Designing a minibinder against a Carboxydocella nucleotidyltransferase

A leucine near the end of a target helix stood out in this site, because the starting binder reached both its hydrophobic side chain and its backbone. The target was a predicted nucleotidyltransferase from Carboxydocella, and the binder was an 86-residue miniprotein. Nothing was measured experimentally; all structures and binding effects were computational predictions.

Target sequence: MIKFNKINFQKIKQRLPLTSQIFSRYSEEIIAVYLFGSLVKDNIKPLSDIDLAILFNFKLTQTVMVDLENRIFIELIRFLETEEIDGIVLNYQPISRQFAVLKNKQILYCSDHKKRIDFETGVILSYLDFKPYREEFNREFVRALGGR

Starting binder: DDDEDEEEEEELKKKLYNYQEKLDKLLKLLDEYEDLAEELEEEEEEDDDDDKPVSPKFIAVPMIIPIIRSVLRILLRKIRELYDKQ

The two are predicted to dock like this:
Amino acid sequence: MIKFNKINFQKIKQRLPLTSQIFSRYSEEIIAVYLFGSLVKDNIKPLSDIDLAILFNFKLTQTVMVDLENRIFIELIRFLETEEIDGIVLNYQPISRQFAVLKNKQILYCSDHKKRIDFETGVILSYLDFKPYREEFNREFVRALGGR
Amino acid sequence: DDDEDEEEEEELKKKLYNYQEKLDKLLKLLDEYEDLAEELEEEEEEDDDDDKPVSPKFIAVPMIIPIIRSVLRILLRKIRELYDKQ
């Protein structure tokens, strides 16, 4: 059993681009893999996780997606030599979580640009409609300026 | 001919690349302004003193977020239209 010490983020940053070699073996199942969170914002702390999100082909069932993520997770632990990986199956996350991934991301792997863009645009549009920030803000903004 | 199809495909890829870069930049900009808006709300709650003048950022940040969201909608529509031409 491999035991891993505290995250060596310099080694991780060097190896992260090479993870595409792992993901490419699943090119029929994976549409894209995103890095997000502290590693993208360059705000790395000793307890920071590697935050990954996998977008699978929607023809797969959620059960199959979770099983594949678990298999990929084991390969990632061995390749990156850390267990401090927070992986999620992006397909069925709530829109707010999906948008949080997309708004500040790095793409580690993509097998199908059209499907990736269809997903991303759909999520962003849904976020803009689902979060009524604009409507509440517009009413308060107009009121503050003395508008009608 | 095959040559015309390859040129059209290459031009489409360039347009999509440019739109994707703009999309990524706008998403990062939205994130930055949403973070600023949260910070301003925290300052407002902690600073209930009527003596302080309204900071310009309390006006500018609320105005910019709706603009970014509107531009995002336009860009997303253009990206979808480009894919529908395929």

The binder's first helix set Leu27 against target Phe99, Lys103 and Ile124, with flanking aspartates paired to target lysines. Its second helix laid Arg69 and Arg73 over that prominent target leucine, Leu128. Each candidate was made from the best design so far, and its substitutions were kept only if it improved on that design.

The first candidate, Q20D+E34I, replaced a glutamine that hydrogen-bonded to target Arg116 and touched Ile117, and a glutamate that hydrogen-bonded to target Tyr127. It was a poorer predicted binder than the start. No reliable placement emerged, so the idea that these polar contacts helped position the first helix remained a guess.

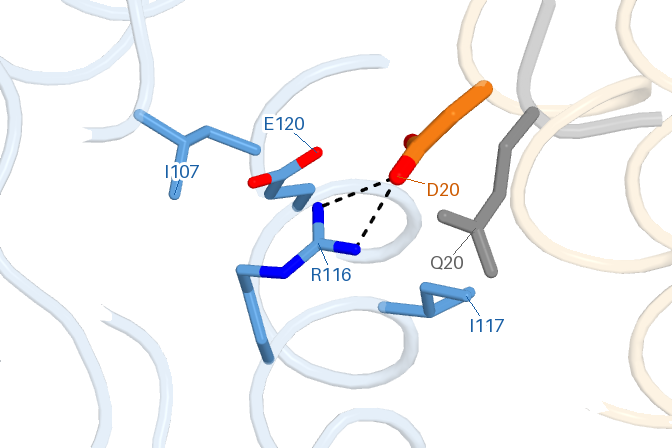
Q20D near target Arg116, Ile117 and Glu120, with the old side chain gray, the new one orange and target residues blue. In every panel, a dashed line is a polar contact in that particular model; the description keeps to bonds found in a majority of the models.

In P62M+L76A, the original proline grazed target Phe137 and Phe141, while the leucine rested on target Thr121, Ile124 and Leu125. The pair was predicted to strengthen binding greatly and was kept. Binder Met62 lay against target Phe137, and Ala76 retained the leucine's partners as the binder shifted, bringing its Gln20 to target His113. A smaller side chain probably let the helices settle together better, although the methionine may have contributed.

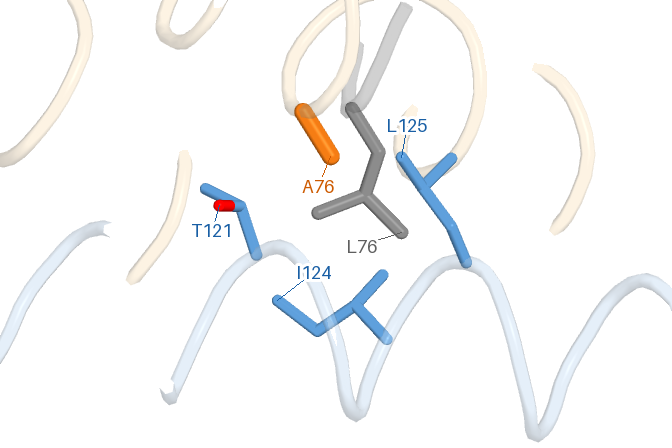
L76A beside target Thr121, Ile124 and Leu125.

Next, I65D+R73V changed an isoleucine with no lasting contact and an arginine that lay on target Leu128 and formed a salt bridge with Asp129. Predicted binding was essentially unchanged. Binder Val73 still touched Leu128, suggesting that nonpolar contact could suffice here without the charge pair.

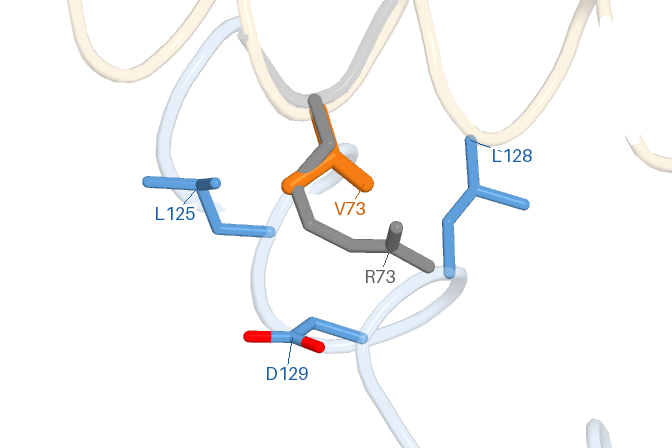
R73V beside target Leu125, Leu128 and Asp129.

R69I+L72I altered binder residues that both covered target Leu128, the arginine also reaching Tyr133. The substitutions were predicted to be harmless but brought no gain. Both isoleucines stayed on Leu128, which seemed to accept several shapes of aliphatic side chain.

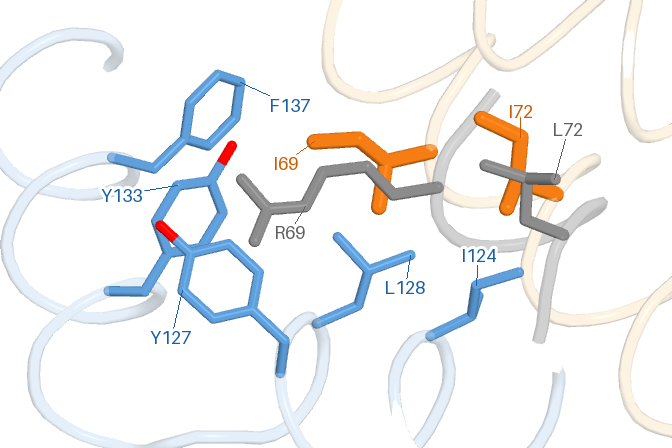
R69I+L72I near target Tyr127, Leu128 and Tyr133.

A76L+I79T restored leucine where alanine faced target Thr121, Ile124 and Leu125, and replaced an isoleucine resting on Thr121. Expected affinity fell sharply. Binder Leu76 met the same partners in a shifted pose, while Thr79 only brushed target Ile117. Bulk at position 76 probably displaced the helix, though losing the isoleucine's packing could also have mattered.

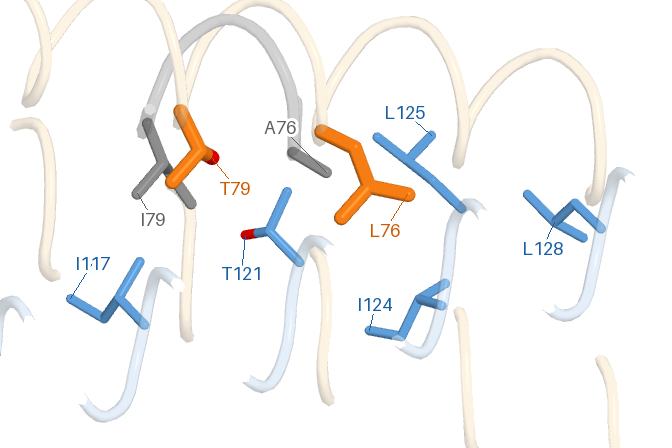
A76L+I79T near target Ile117, Thr121, Ile124 and Leu125.

With E34M+A76E, the same alanine changed together with a glutamate now paired with target Lys103. This was a far poorer predicted binder, and it could not be placed with confidence. A likely cause was forcing a larger, charged group against a mostly nonpolar patch, perhaps compounded by removing the salt bridge.

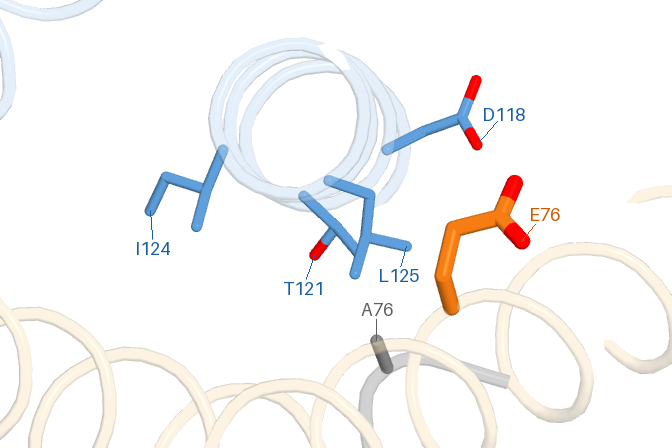
A76E beside target Thr121, Ile124 and Leu125.

L27I+I65M exchanged a leucine nestled among target Phe99, Leu102, Lys103 and Ile124, and an isoleucine without a steady partner. The pair was predicted to weaken binding. Binder Ile27 lost Phe99 and Leu102, and Met65 merely skimmed target Tyr133. Isoleucine branches closer to the backbone than leucine and apparently filled this pocket less well.

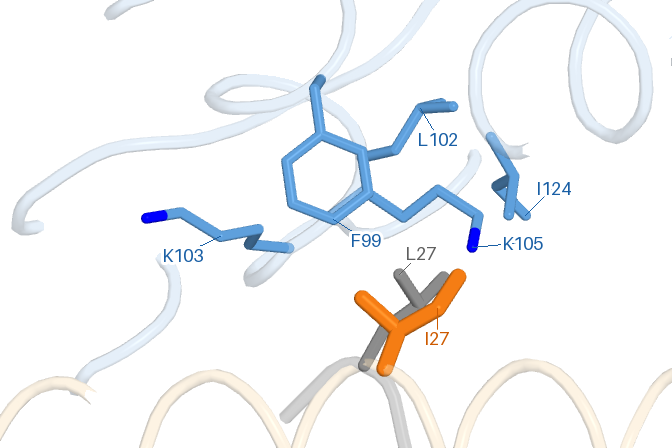
L27I among target Phe99, Leu102, Lys103 and Ile124.

Before D31I+R69Q, the aspartate paired with target Lys41 and leaned on Lys103, and the arginine touched target Leu128 and Tyr133. The change was predicted to be very harmful. Binder Ile31 kept Lys103 and Gln69 kept Leu128, but the pose moved and binder Leu27 lost target Leu102 and Ile124. That loosened packing may have mattered more than the missing salt bridge.

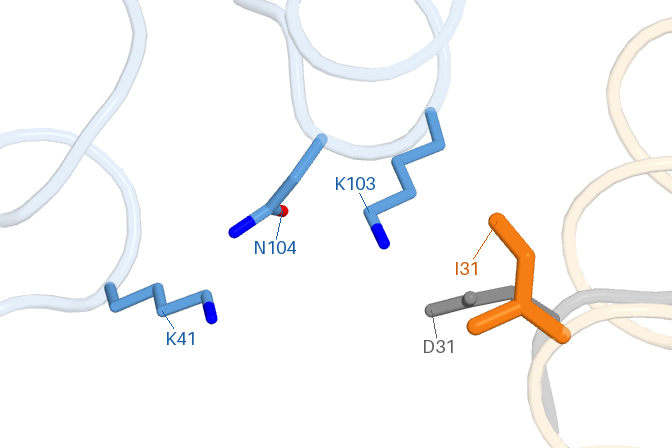
D31I near target Lys41, Lys103 and Asn104.

L72Y+R80S replaced a leucine lying on target Leu128 and an arginine that hydrogen-bonded to target Thr121 and the Asp118 backbone. It was expected to reduce affinity markedly. There was no trustworthy pose to inspect. Tyrosine may have been too bulky, or serine too small to cover Thr121 as the arginine had.

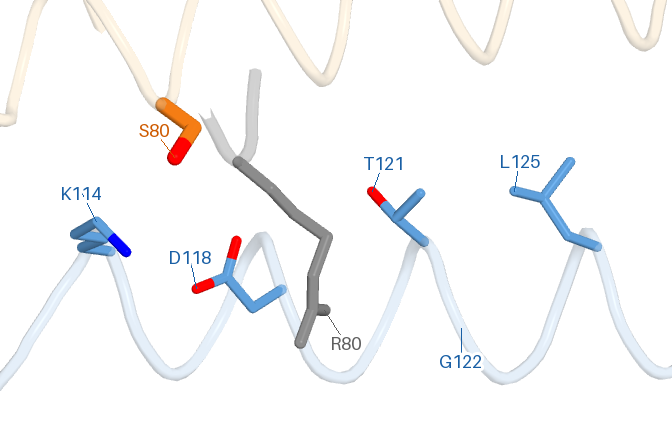
R80S near target Asp118, Thr121 and Leu125.

D31R+V54W reversed the charge of the aspartate paired with target Lys41 and enlarged a loop valine touching target Ala144. Predicted affinity held about level. Binder Arg31 lost the salt bridge but still lay along target Lys103, and Trp54 hardly reached Ala144. The bridge from position 31 therefore looked dispensable.

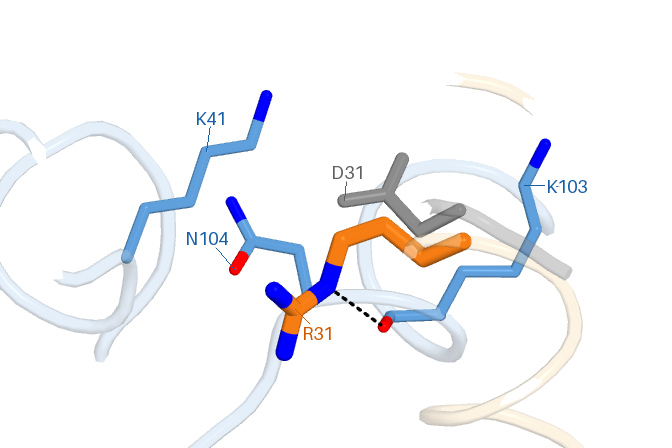
D31R near target Lys41, Lys103 and Asn104.

L27F+P53E returned to the leucine in the pocket of target Phe99, Leu102, Lys103 and Ile124, and also changed a loop proline with no stable contact. A much poorer predicted binder resulted. Binder Phe27 kept all those neighbors and Glu53 found none, while binder Lys28 lost its backbone hydrogen bond to Lys103. The ring may have wedged the backbones apart, though an effect of the loop could not be excluded.

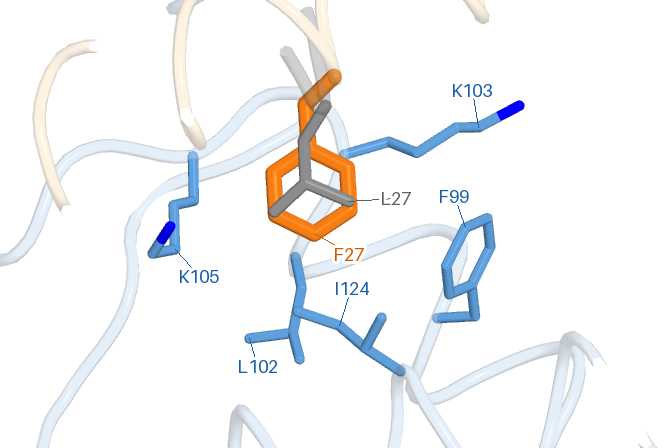
L27F among target Phe99, Leu102, Lys103 and Ile124.

In P66F+R69E, the proline had rested on target Phe137 and the arginine on target Leu128 and Tyr133. This candidate was expected to enhance affinity and became the best design so far. Binder Glu69 stayed on Leu128 and formed a salt bridge with target Lys131, whereas Phe66 had no persistent partner. The new charge pair was a plausible reason, but neither substitution was tested alone.

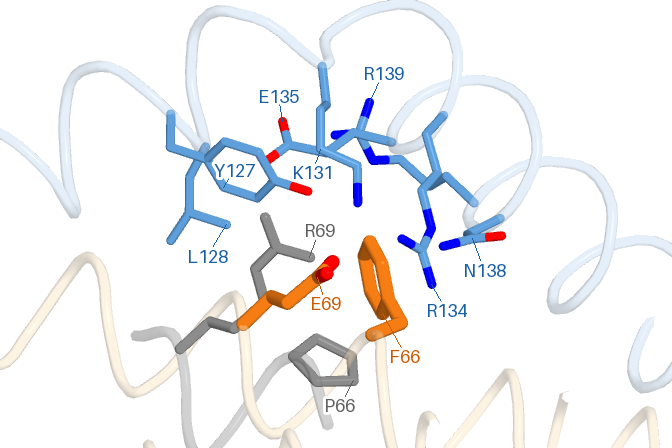
P66F+R69E near target Leu128, Lys131 and Arg134.

E69R+R73Y then removed that glutamate, along with an arginine that spanned target Leu125 and Leu128 and paired with Asp129. It made little predicted difference. Binder Arg69 touched target Leu128 and Phe137, while Tyr73 covered both leucines and hydrogen-bonded to Asp129. Either the tyrosine offset the lost bridge to target Lys131, or that bridge contributed little.

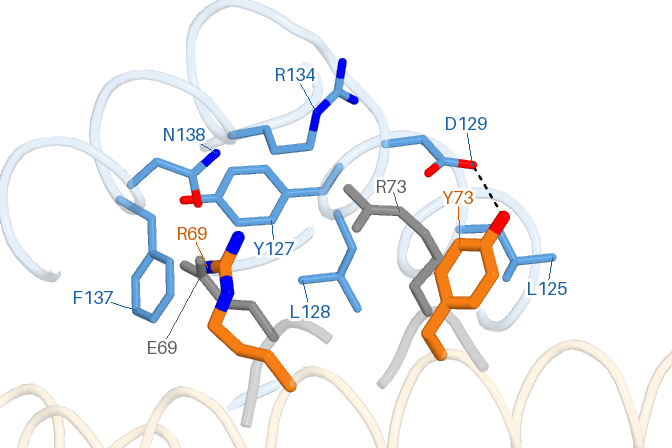
E69R+R73Y near target Leu125, Leu128, Asp129 and Phe137.

Y33M+E41Q involved first-helix residues that had no regular contact with the target. The pair was predicted to be neutral. Neither replacement engaged the target, which probably explained the tolerance, and small packing gains elsewhere brought no evident benefit.

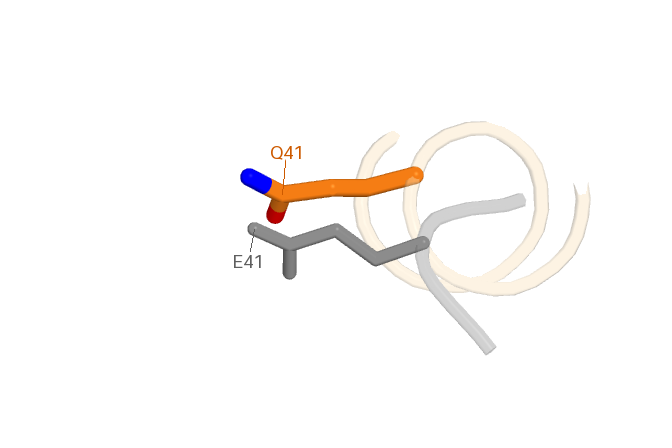
E41Q, with no target residue close enough to be drawn.

L30I+M63L changed a leucine lying against target Phe99 and Lys103 and a methionine lacking a steady partner. Modelled binding stayed much the same. Binder Ile30 only grazed Lys103, but Leu63 reached target Phe141, and binder Leu72 picked up target Phe99 and Ile124. The gains and losses may have canceled.

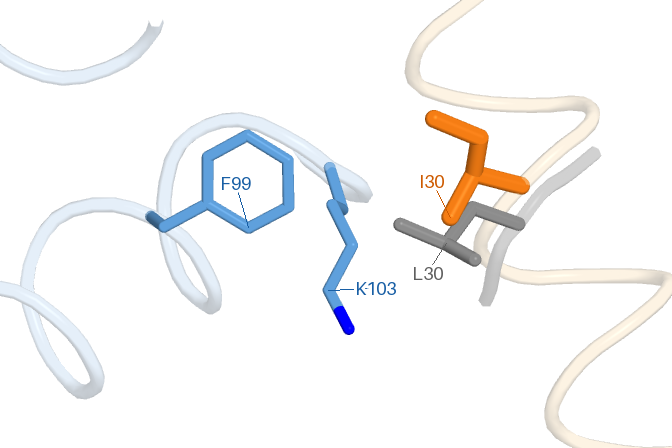
L30I beside target Phe99 and Lys103.

D35F+M63E replaced an aspartate paired with target Lys41 and that same unengaged methionine. It was predicted to be harmful. Neither new side chain held a contact, and binder Arg80 lost its salt bridge to target Asp118. Removing the acid beside Lys41 was the simplest explanation, although the new charge at position 63 might have shared the blame.

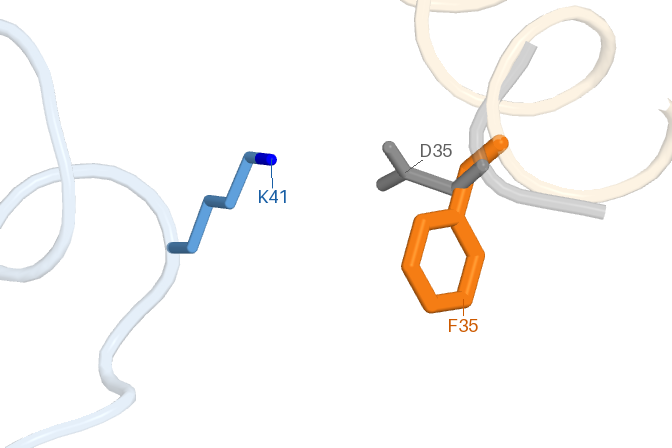
D35F near target Lys41.

L30K+E69R put positive charges in place of the leucine on target Phe99 and Lys103 and the glutamate paired with target Lys131. Binding was predicted to weaken substantially. Binder Lys30 scarcely met Phe99, and the salt bridge from binder Glu34 to Lys103 disappeared, while Arg69 hydrogen-bonded to the target backbone. Since arginine had been tolerated at 69, the likelier culprit was a lysine placed in a hydrophobic contact beside another lysine.

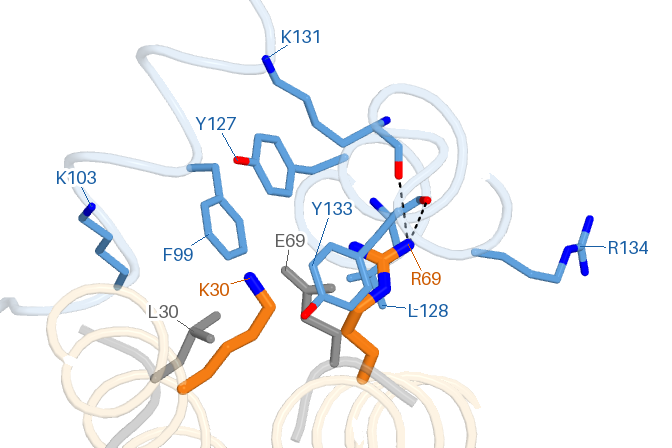
L30K+E69R near target Phe99, Lys103, Leu128 and Lys131.

D35E+R80V lengthened the acid facing target Lys41 and replaced the arginine engaging target Asp118 and Thr121. The substitutions were predicted to be harmless, without improving on the best design so far. Binder Glu35 preserved its salt bridge, and Val80 sat on Thr121 without the arginine's polar bonds. Charge at 35 and packing at 80 appeared to be enough.

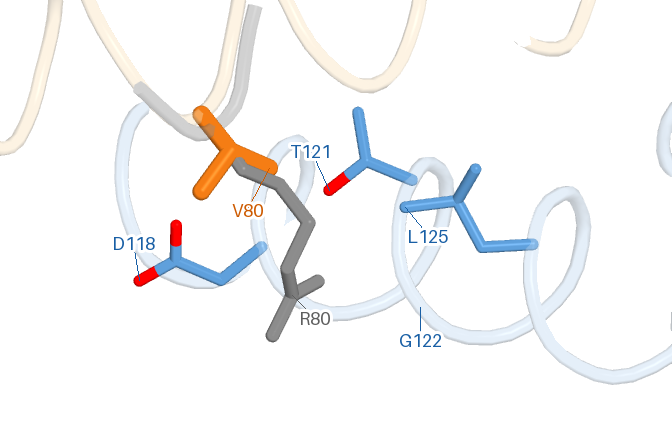
R80V near target Asp118, Thr121 and Leu125.

The best design overall carried P62M+P66F+R69E+L76A. It was a far better predicted binder than the start, with a confidently modelled interface.

Final binder: DDDEDEEEEEELKKKLYNYQEKLDKLLKLLDEYEDLAEELEEEEEEDDDDDKPVSPKFIAVMMIIFIIESVLRILARKIRELYDKQ

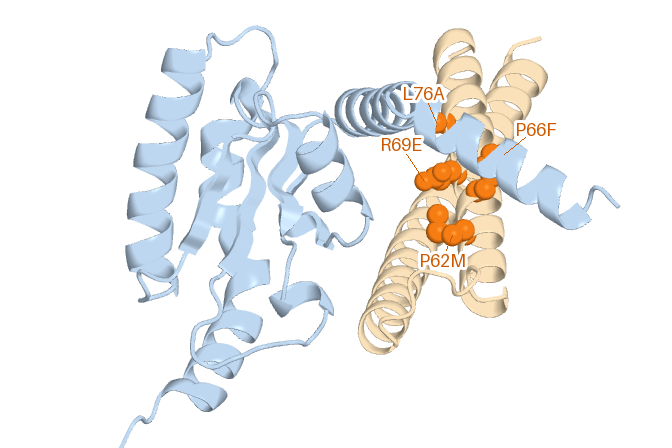
The final complex, with the target pale blue, the binder pale orange and side chains that differ from the start as orange spheres.

Taken together, the predictions favored a close fit at binder positions 27 and 76: leucine in the pocket of target Phe99, Leu102, Lys103 and Ile124, and alanine against target Thr121, Ile124 and Leu125. Around these, they favored aliphatic side chains at binder positions 30, 72 and 79, an acid at 35 facing target Lys41, and possibly glutamate at 69 facing target Lys131. Binder positions 31, 73 and 80 could give up their salt bridges in candidates that kept their packing.

Because substitutions always came in pairs, these preferences were inferences. The predictions argued against bulk or charge at binder position 76, an aromatic or beta-branched residue at 27, lysine at 30 and loss of the acid at 35. Less clearly, they also disfavored isoleucine at 31, nonpolar residues at 34, tyrosine at 72 and small polar side chains at 79 or 80.